The binder covered a patch made mostly of loops on molybdenum cofactor guanylyltransferase from Nevskiaceae, where hydrophobic side chains lay among charged ones beside an exposed stretch of backbone. All structures and changes in binding described here were computed, not measured.

Target sequence: MHKTSSQHPLSSAAVAPEQRVSPCGNGTVTGVILAGGQGARMGGRDKGLIEYKGRPLVEHQLELLRPQVGALMISANRNLDRYAVYGVPVVSDATPDFRGPLAGMLAALRAARTPWVVCVACDTLGLPGTLVECLLDSAKEENSSAAYVADASGAQYTVCALHTTLADPLDDALRHGRRAVREFLGAQRAARSLLAGTQLHNLNSLLPATETPSC

Starting minibinder, 65 residues: SAEALKRFEGSQIDILEMEPLEGTNFVYFVLEIRRGGRTIERAVLVPKSELPEYLEAIEAWNRAN

Co-folded model of the target and the binder:
């Protein structure tokens, strides 16, 4: 309620004042960096800690998201003390039986205190400063509880927005052994958010398709 | 980039691994950084387009340190 001196009855969705060019982000969103990769092509190293331009990948994503969101967290299952130095909550998968990116997304949805979570895979480079706005606008336009990004090369399902009401459906998918983010987002009728003029770079493994779960 | 090497001030740098990542614009490095009697390893990603400059920068760094 600070500095809302007029007490106008209009909703809290009123247009932000001129000072909103400050680094304060969207207060309805928690940004989550998904740092739970095995890094098989990189000797099993933790992908979030591999350096690009002198800093770990997770640092790049924290800098990207901080001005766009109201809260931040990191999803990780190892090197928790290393991730803790960034001063944001570190959440781990709820059970060792859950695997893959959906497990990290569920942990984030359960821990978030905002209605929306935006997930970013730590190794997806080139994301724009308008990412969160684009995702939420697409979800709202389609009246959907979820959205994912796409660029010229296709969909990037591990860069997505999820409404926290999706926690129970996601838990159910994991309990039934479903691990594919694409399939979950499809079942939720997630909106597609095209990042025109953006080229994303992903460090995904080049292993044969049979390594990827059939879903 | 050469600017990123400044965090290793006072060290010698050996390349332990250099692997192009197929299907991406990156080369994966594992560097051994030695200063005094202490040795550490760092995994680093370098854009393929910057590879010649990066290799030259490491050599110049070792000469200067």
């Amino acid at each position: 309620m600070h500095k809302t001196s007029s007490q106008h009855p209009l909703s809290s969705a009123a247009v932000a004042p001129e000072q909103r060019v400050s680094p304060c982000g969207n207060g309805t969103v928690t940004g989550v960096i998904l740092a739970g990769g095995q890094g098989a092509r990189m000797g099993g190293r933790d992908k979030g800690l591999i350096e690009y331009k002198g800093r770990p990948l997770v640092e790049h994503q924290l800098e990207l998201l901080r001005p766009q969101v109201g809260a931040l967290m990191i999803s990780a299952n190892r090197n928790l003390d290393r991730y803790a130095v960034y001063g944001v909550p570190v959440v781990s998968d709820a059970t060792p039986d859950f695997r893959g990116p959906l497990a990290g997304m569920l942990a984030a949805l359960r821990a978030a205190r905002t209605p929306w979570v935006v997930c970013v895979a730590c190794d997806t480079l080139g994301l724009p400063g308008t990412l969160v706005e684009c995702l939420l606008d697409s979800a709202k336009e389609e009246n959907s509880s979820a959205a994912y990004v796409a660029d010229a090369s296709g969909a990037q399902y591990t860069v997505c927005a999820l409404h926290t009401t999706l926690a129970d459906p996601l838990d159910d998918a994991l309990r039934h052994g479903r691990r594919a983010v694409r399939e979950f987002l499809g079942a939720q009728r997630a909106a597609r958010s095209l990042l025109a003029g953006t080229q994303l770079h992903n460090l995904n493994s080049l292993l044969p398709a049979t390594e990827t779960p059939s879903c | 980039s050469a600017e990123a090497l400044k965090r290793f001030e006072g060290s010698q740098i050996d390349i332990l691994e250099m692997e192009p990542l197929e299907g991406t614009n990156f080369v994966y490095f594992v560097l051994e950084i030695r200063r005094g009697g202490r040795t550490i390893e760092r995994a680093v990603l370098v854009p393929k387009s910057e590879l010649p400059e990066y290799l030259e920068a490491i050599e110049a760094w070792n000469r200067a340190n």

On the binder's third strand, Ala43 and Leu45 formed backbone-to-backbone hydrogen bonds with target Glu51. Binder Arg7 and Arg42 made salt bridges to that same glutamate. Below, residues belong to the binder unless marked as the target's, and each mutant is compared with the working design, the best up to that point.

## Mutant 1: p.Asn25Arg/p.Leu45Lys

Loop residue Asn25 grazed target His201, while Leu45 nestled against target Ile50, Leu57 and Leu203. Together, these replacements yielded a far looser predicted binder. No reliable bound arrangement emerged. Burying lysine's charge among hydrophobic groups was a plausible cause, though the two changes were not separated.

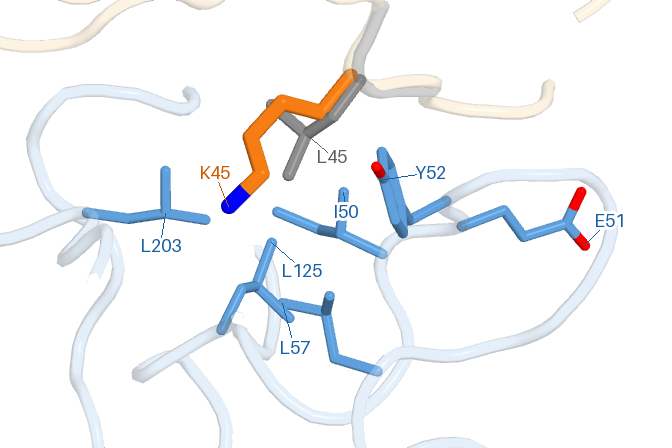
Replacement p.Leu45Lys overlaid on the earlier pose near target Ile50, Leu57 and Leu203, with the old side chain gray, the new orange and target residues blue. Throughout, dashed lines are the polar contacts of just the one model drawn; a bond that most other predictions lack is treated as absent in the text.

## Mutant 2: p.Tyr28Met/p.Leu45Glu

Tyr28, on the second strand, lay against target Met42 and hydrogen-bonded to its backbone and to target Arg45. Leu45 occupied the hydrophobic patch. The mutant was predicted to underperform the working design severely, and it could not be placed confidently. A buried charge may again have been costly, as may the loss of tyrosine's hydrogen bonds.

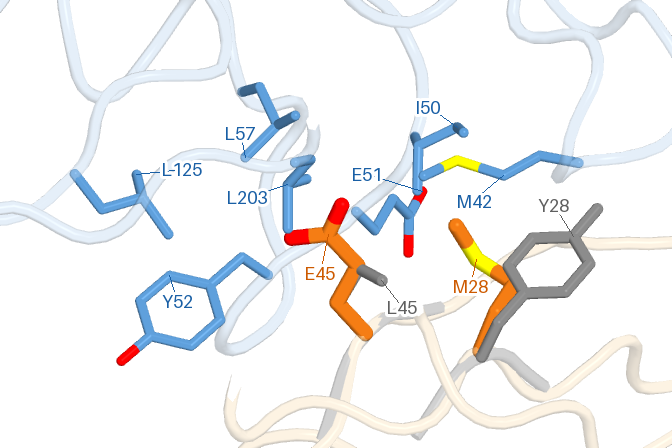
Replacements p.Tyr28Met/p.Leu45Glu overlaid on the earlier pose, near target Met42, Ile50 and Leu57.

## Mutant 3: p.Val44His

Val44, on the third strand, only brushed target Ile50 and Glu51. With histidine there, engagement was expected to be greatly impaired. The binding mode became uncertain, which such light contacts did not explain. Valine favors strands, so it may have supported the backbone pairing on either side.

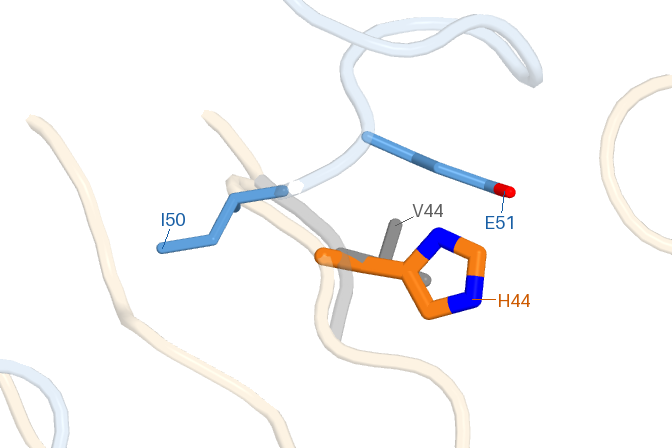
Replacement p.Val44His beside target Ile50 and Glu51.

## Mutant 4: p.Ser49Asp

Ser49, in the second helix, had no lasting contact with the target. The variant was predicted to bind about as well and was not kept. Aspartate also found no steady partner, suggesting that its charge lay outside the interface.

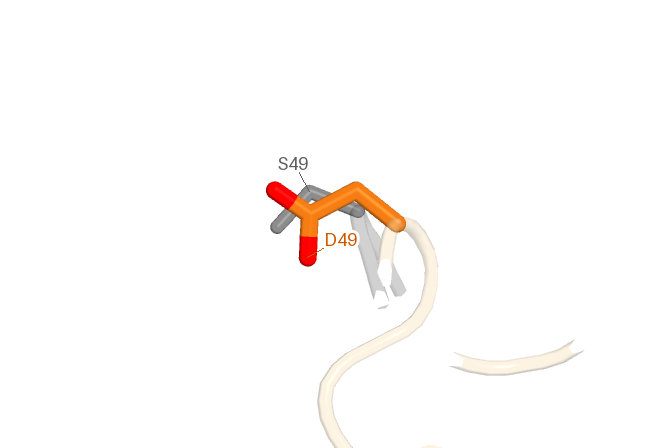
Replacement p.Ser49Asp, with no target residue near enough to draw.

## Mutant 5: p.Asn25Pro

Asn25 still made only glancing contact with target His201. In the modelled complex, the variant was predicted to bind more favorably, and it became the working design. Pro25 settled against that histidine, although a backbone hydrogen bond between Glu22 and target Arg41 disappeared. Proline's ring probably supplied a packing surface while stiffening the loop.

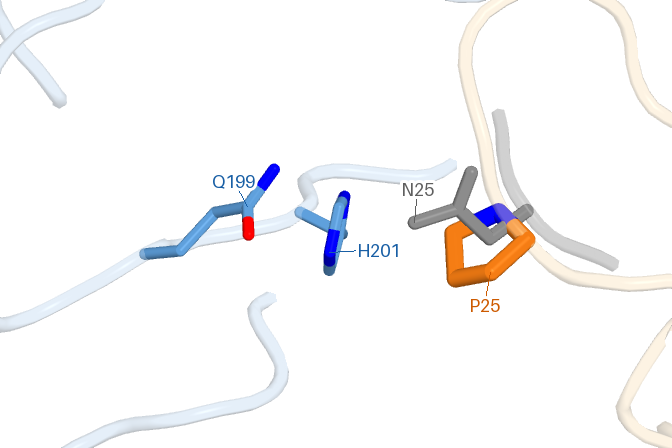
Replacement p.Asn25Pro beside target Gln199 and His201.

## Mutant 6: p.Phe26Ala/p.Val30Ser

On the second strand, Phe26 rested on target Tyr52 and Leu125, and Val30 on target Arg45. Shrinking both yielded a much looser computed binder, with no dependable placement. Lost nonpolar surface was the likely reason, but neither position could be blamed alone.

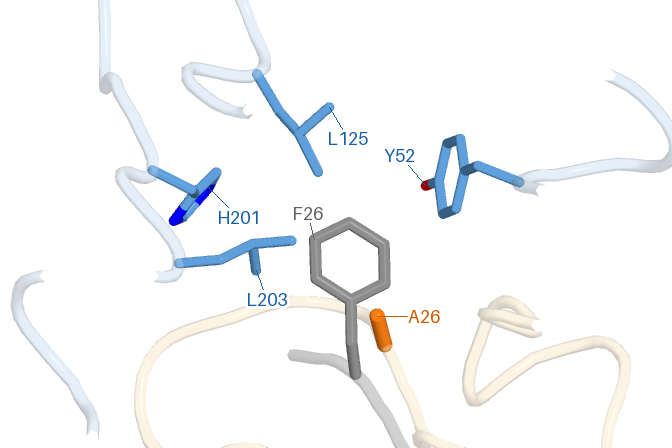
Replacement p.Phe26Ala among target Tyr52, Leu125, His201 and Leu203.

## Mutant 7: p.Pro20Met/p.Glu22Ala

Pro20, on the first strand, had no steady partner, and loop residue Glu22 skimmed target Leu206 and Leu207. The mutant was predicted to perform like the working design and was set aside. Met20 gained no contact and Ala22 kept the same faint ones, so neither side chain seemed important to the interface.

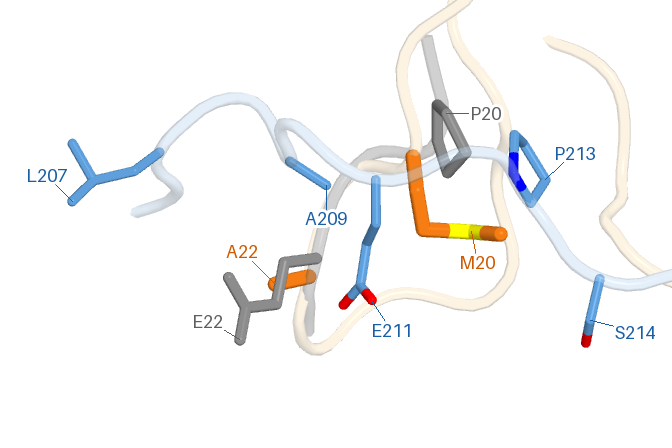
Replacements p.Pro20Met/p.Glu22Ala with target Leu207, Ala209 and Glu211.

## Mutant 8: p.Glu41Asp/p.Leu45Arg

Glu41, on the third strand, formed a salt bridge with target Arg45, while Leu45's patch now included target Tyr52. With both replacements, engagement was expected to suffer badly. No trustworthy complex resulted. Aspartate keeps the charge but has less reach, and arginine probably suited the hydrophobic patch as poorly as the other charged residues.

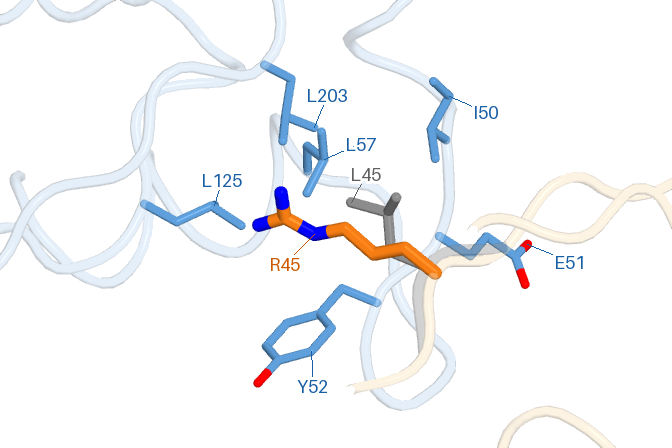
Replacement p.Leu45Arg overlaid on the earlier pose, near target Ile50, Tyr52, Leu57 and Leu203.

## Mutant 9: p.Leu45Phe

Leu45, seated against target Ile50, Tyr52, Leu57 and Leu203, was here replaced alone. The variant was predicted to bind far worse, and its position was unresolved. Hydrophobicity was apparently not enough: the site seemed to require leucine's size and branched shape over a larger, flat ring.

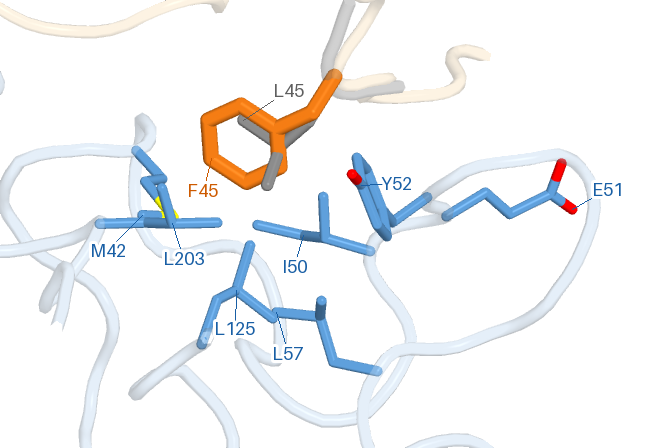
Replacement p.Leu45Phe among target Ile50, Tyr52, Leu57 and Leu203.

## Mutant 10: p.Leu21Trp/p.Thr24Asp

In the loop, Leu21 leaned on target Met42 and Leu206, while Thr24 just reached target His201 and Leu206. The pair yielded a far looser predicted binder. Yet Trp21 spread across target Leu206 through Ala209 and hydrogen-bonded to the backbone of target Leu207, while Asp24 met target Leu206. These contacts did not explain the loss, though loop strain or a carboxylate shielded from water might have contributed.

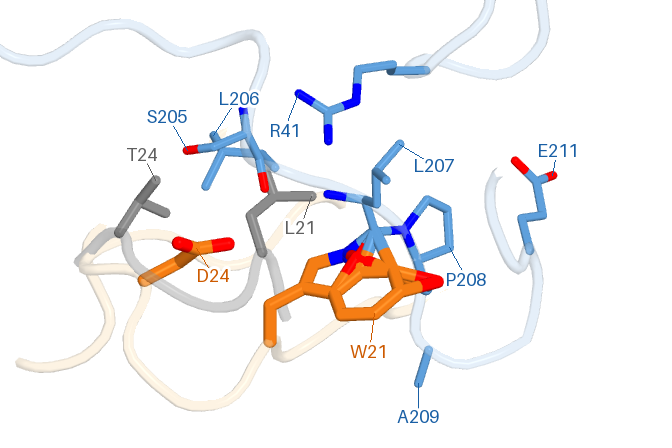
Replacements p.Leu21Trp/p.Thr24Asp beside target Leu206, Leu207, Pro208 and Ala209.

## Mutant 11: p.Val30Leu/p.Leu45Phe

Val30 lay against target Arg45, and Leu45 sat in its hydrophobic patch. With both enlarged, engagement was expected to be severely impaired, and no convincing bound structure appeared. Phe45 alone had already caused a large predicted loss, so little could be learned about Leu30.

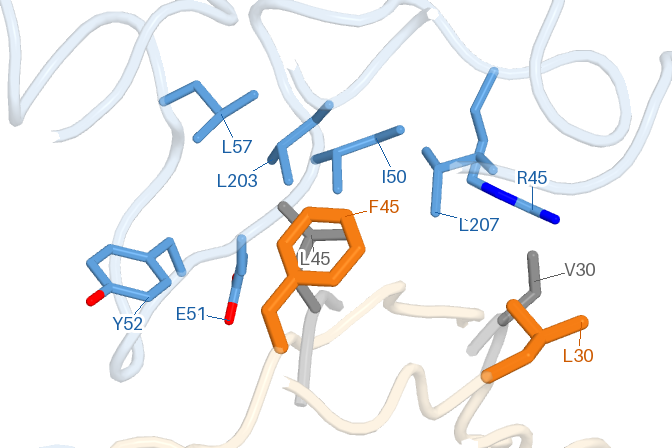
Replacements p.Val30Leu/p.Leu45Phe with target Arg45, Ile50, Leu57 and Leu203.

## Mutant 12: p.Pro47Glu

Pro47, on the third strand, rested against target Tyr52. In simulations, the variant was predicted to bind more favorably than the working design, and it was carried forward. Glu47 hydrogen-bonded to that tyrosine, plausibly through its hydroxyl. This may have outweighed the loss of Leu21's packing and Tyr28's hydrogen bond, both with target Met42.

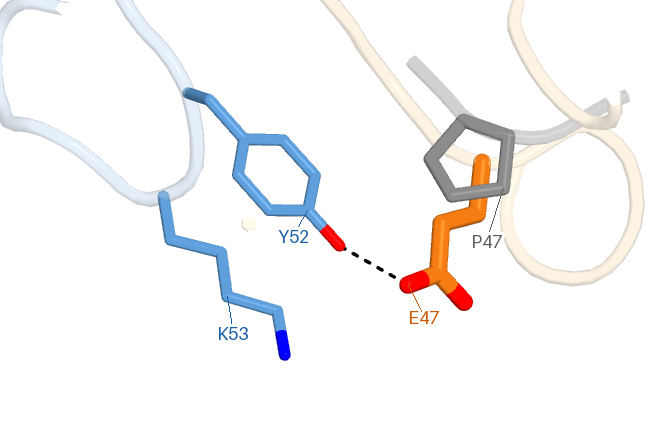
Replacement p.Pro47Glu beside target Tyr52 and Lys53.

## Mutant 13: p.Ala4Ser/p.Glu19Arg

Ala4, in the first helix, lightly touched target Lys53 and Gly54, and Glu19, on the first strand, grazed target Leu206. The replacements yielded a tighter predicted binder, and both were kept. Ser4 remained peripheral, whereas Arg19 lay against target Pro208. Arginine's long side chain may have added useful packing, but it was not tested alone.

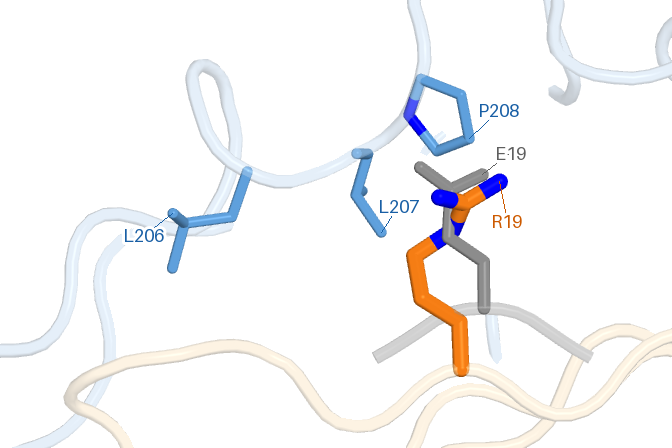
Replacement p.Glu19Arg near target Leu206, Leu207 and Pro208.

## Mutant 14: p.Leu21Tyr/p.Glu47Phe

Leu21 now contacted target Leu206 and Leu207, while Glu47 both packed against and hydrogen-bonded to target Tyr52. The mutant fell far short of the working design in prediction. Tyr21 reached target Arg41, Met42 and Leu203, hydrogen-bonding to the last one's backbone, and Phe47 kept only the packing. The binder shifted, separating Phe26 from target His201 and Leu45 from target Tyr52 and Leu57. New contacts had apparently come at the expense of central ones.

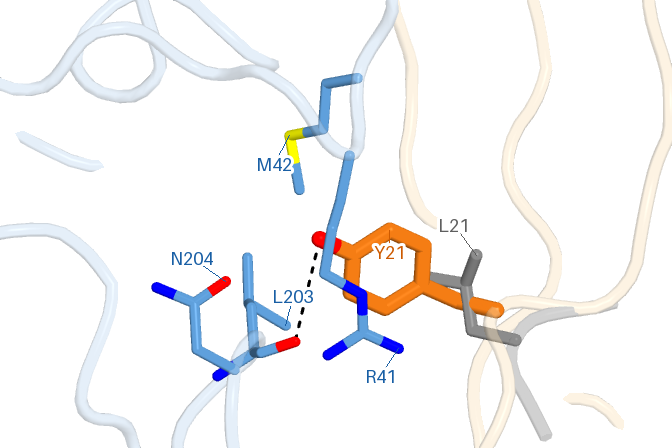
Replacement p.Leu21Tyr near target Arg41, Met42 and Leu203, with the earlier binder overlaid on the mutant's pose.

## Mutant 15: p.Glu17Lys/p.Phe29Met

Glu17, on the first strand, brushed target Pro208, and Phe29, on the second, had no stable target contact. With these replacements, engagement was expected to be enhanced, so both joined the working design. Their contacts were unchanged and left the gain unexplained. Altered overall charge or packing within the binder were possibilities.

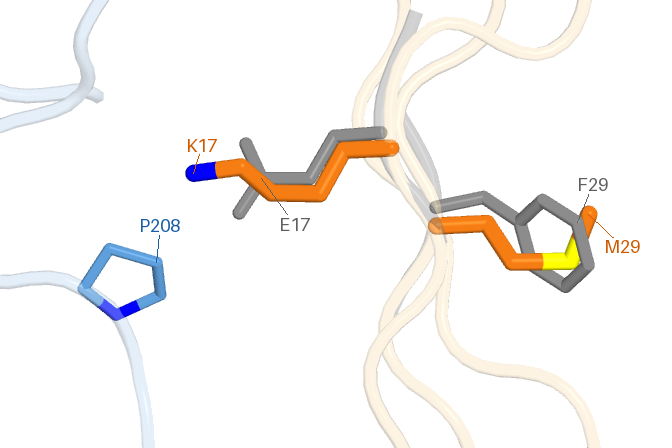
Replacements p.Glu17Lys/p.Phe29Met with target Pro208.

## Mutant 16: p.Tyr28Phe

Tyr28 by now lay against target Ile50, Leu207 and Pro208 and hydrogen-bonded to target Glu211. The variant was predicted to bind worse and was dropped. Phe28 retained only the contact with target Ile50, suggesting that the hydroxyl had both supplied a bond and positioned the ring.

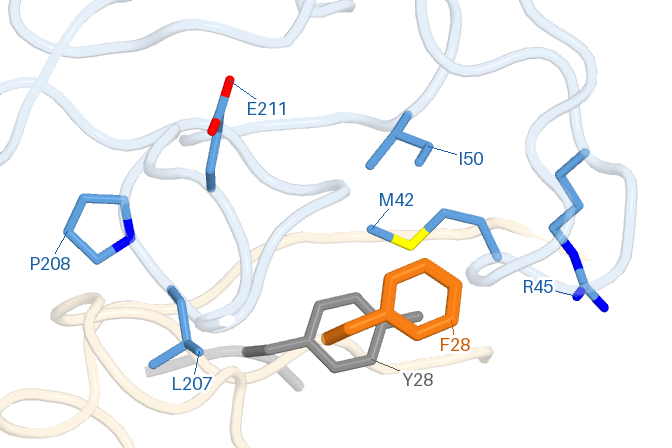
Replacement p.Tyr28Phe among target Ile50, Leu207, Pro208 and Glu211.

## The resulting design

The best design carried p.Ala4Ser/p.Glu17Lys/p.Glu19Arg/p.Asn25Pro/p.Phe29Met/p.Pro47Glu. It was predicted to bind far better than the start, with a confidently modelled interface.

Final sequence: SAESLKRFEGSQIDILKMRPLEGTPFVYMVLEIRRGGRTIERAVLVEKSELPEYLEAIEAWNRAN

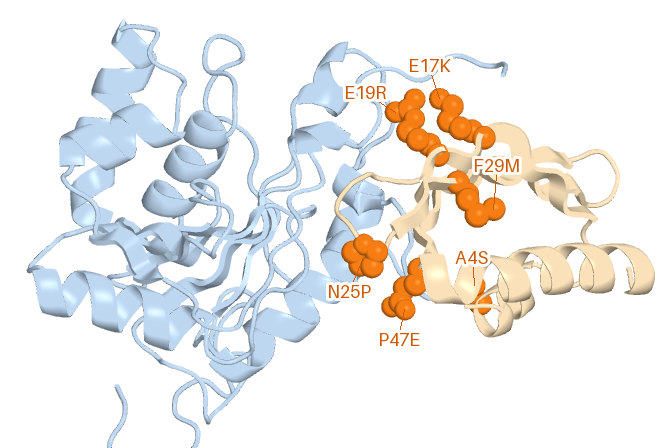
The final complex, with the target pale blue, the binder pale orange and side chains differing from the start as orange spheres.

The predictions favored a binder strand paired with the backbone of target Glu51, with leucine at position 45 fitted against target Ile50, Tyr52, Leu57 and Leu203, and valine preferred to histidine at 44. Aromatic Phe26 and compact Val30 extended the packing, although neither was tested alone. Salt bridges from Arg7 and Arg42 to target Glu51, and from Glu41 to target Arg45, remained in the final model.

Around that center, the predictions favored proline at 25 against target His201, tyrosine at 28 reaching target Glu211, and hydrogen-bonding glutamate at 47 beside target Tyr52. Basic residues at 17 and 19 accompanied gains, but only in paired replacements. The changes to avoid were phenylalanine at 45 and, on the less direct evidence of double mutants, charge at 45, smaller side chains at 26 and 30 together, and bulky aromatics in place of Leu21.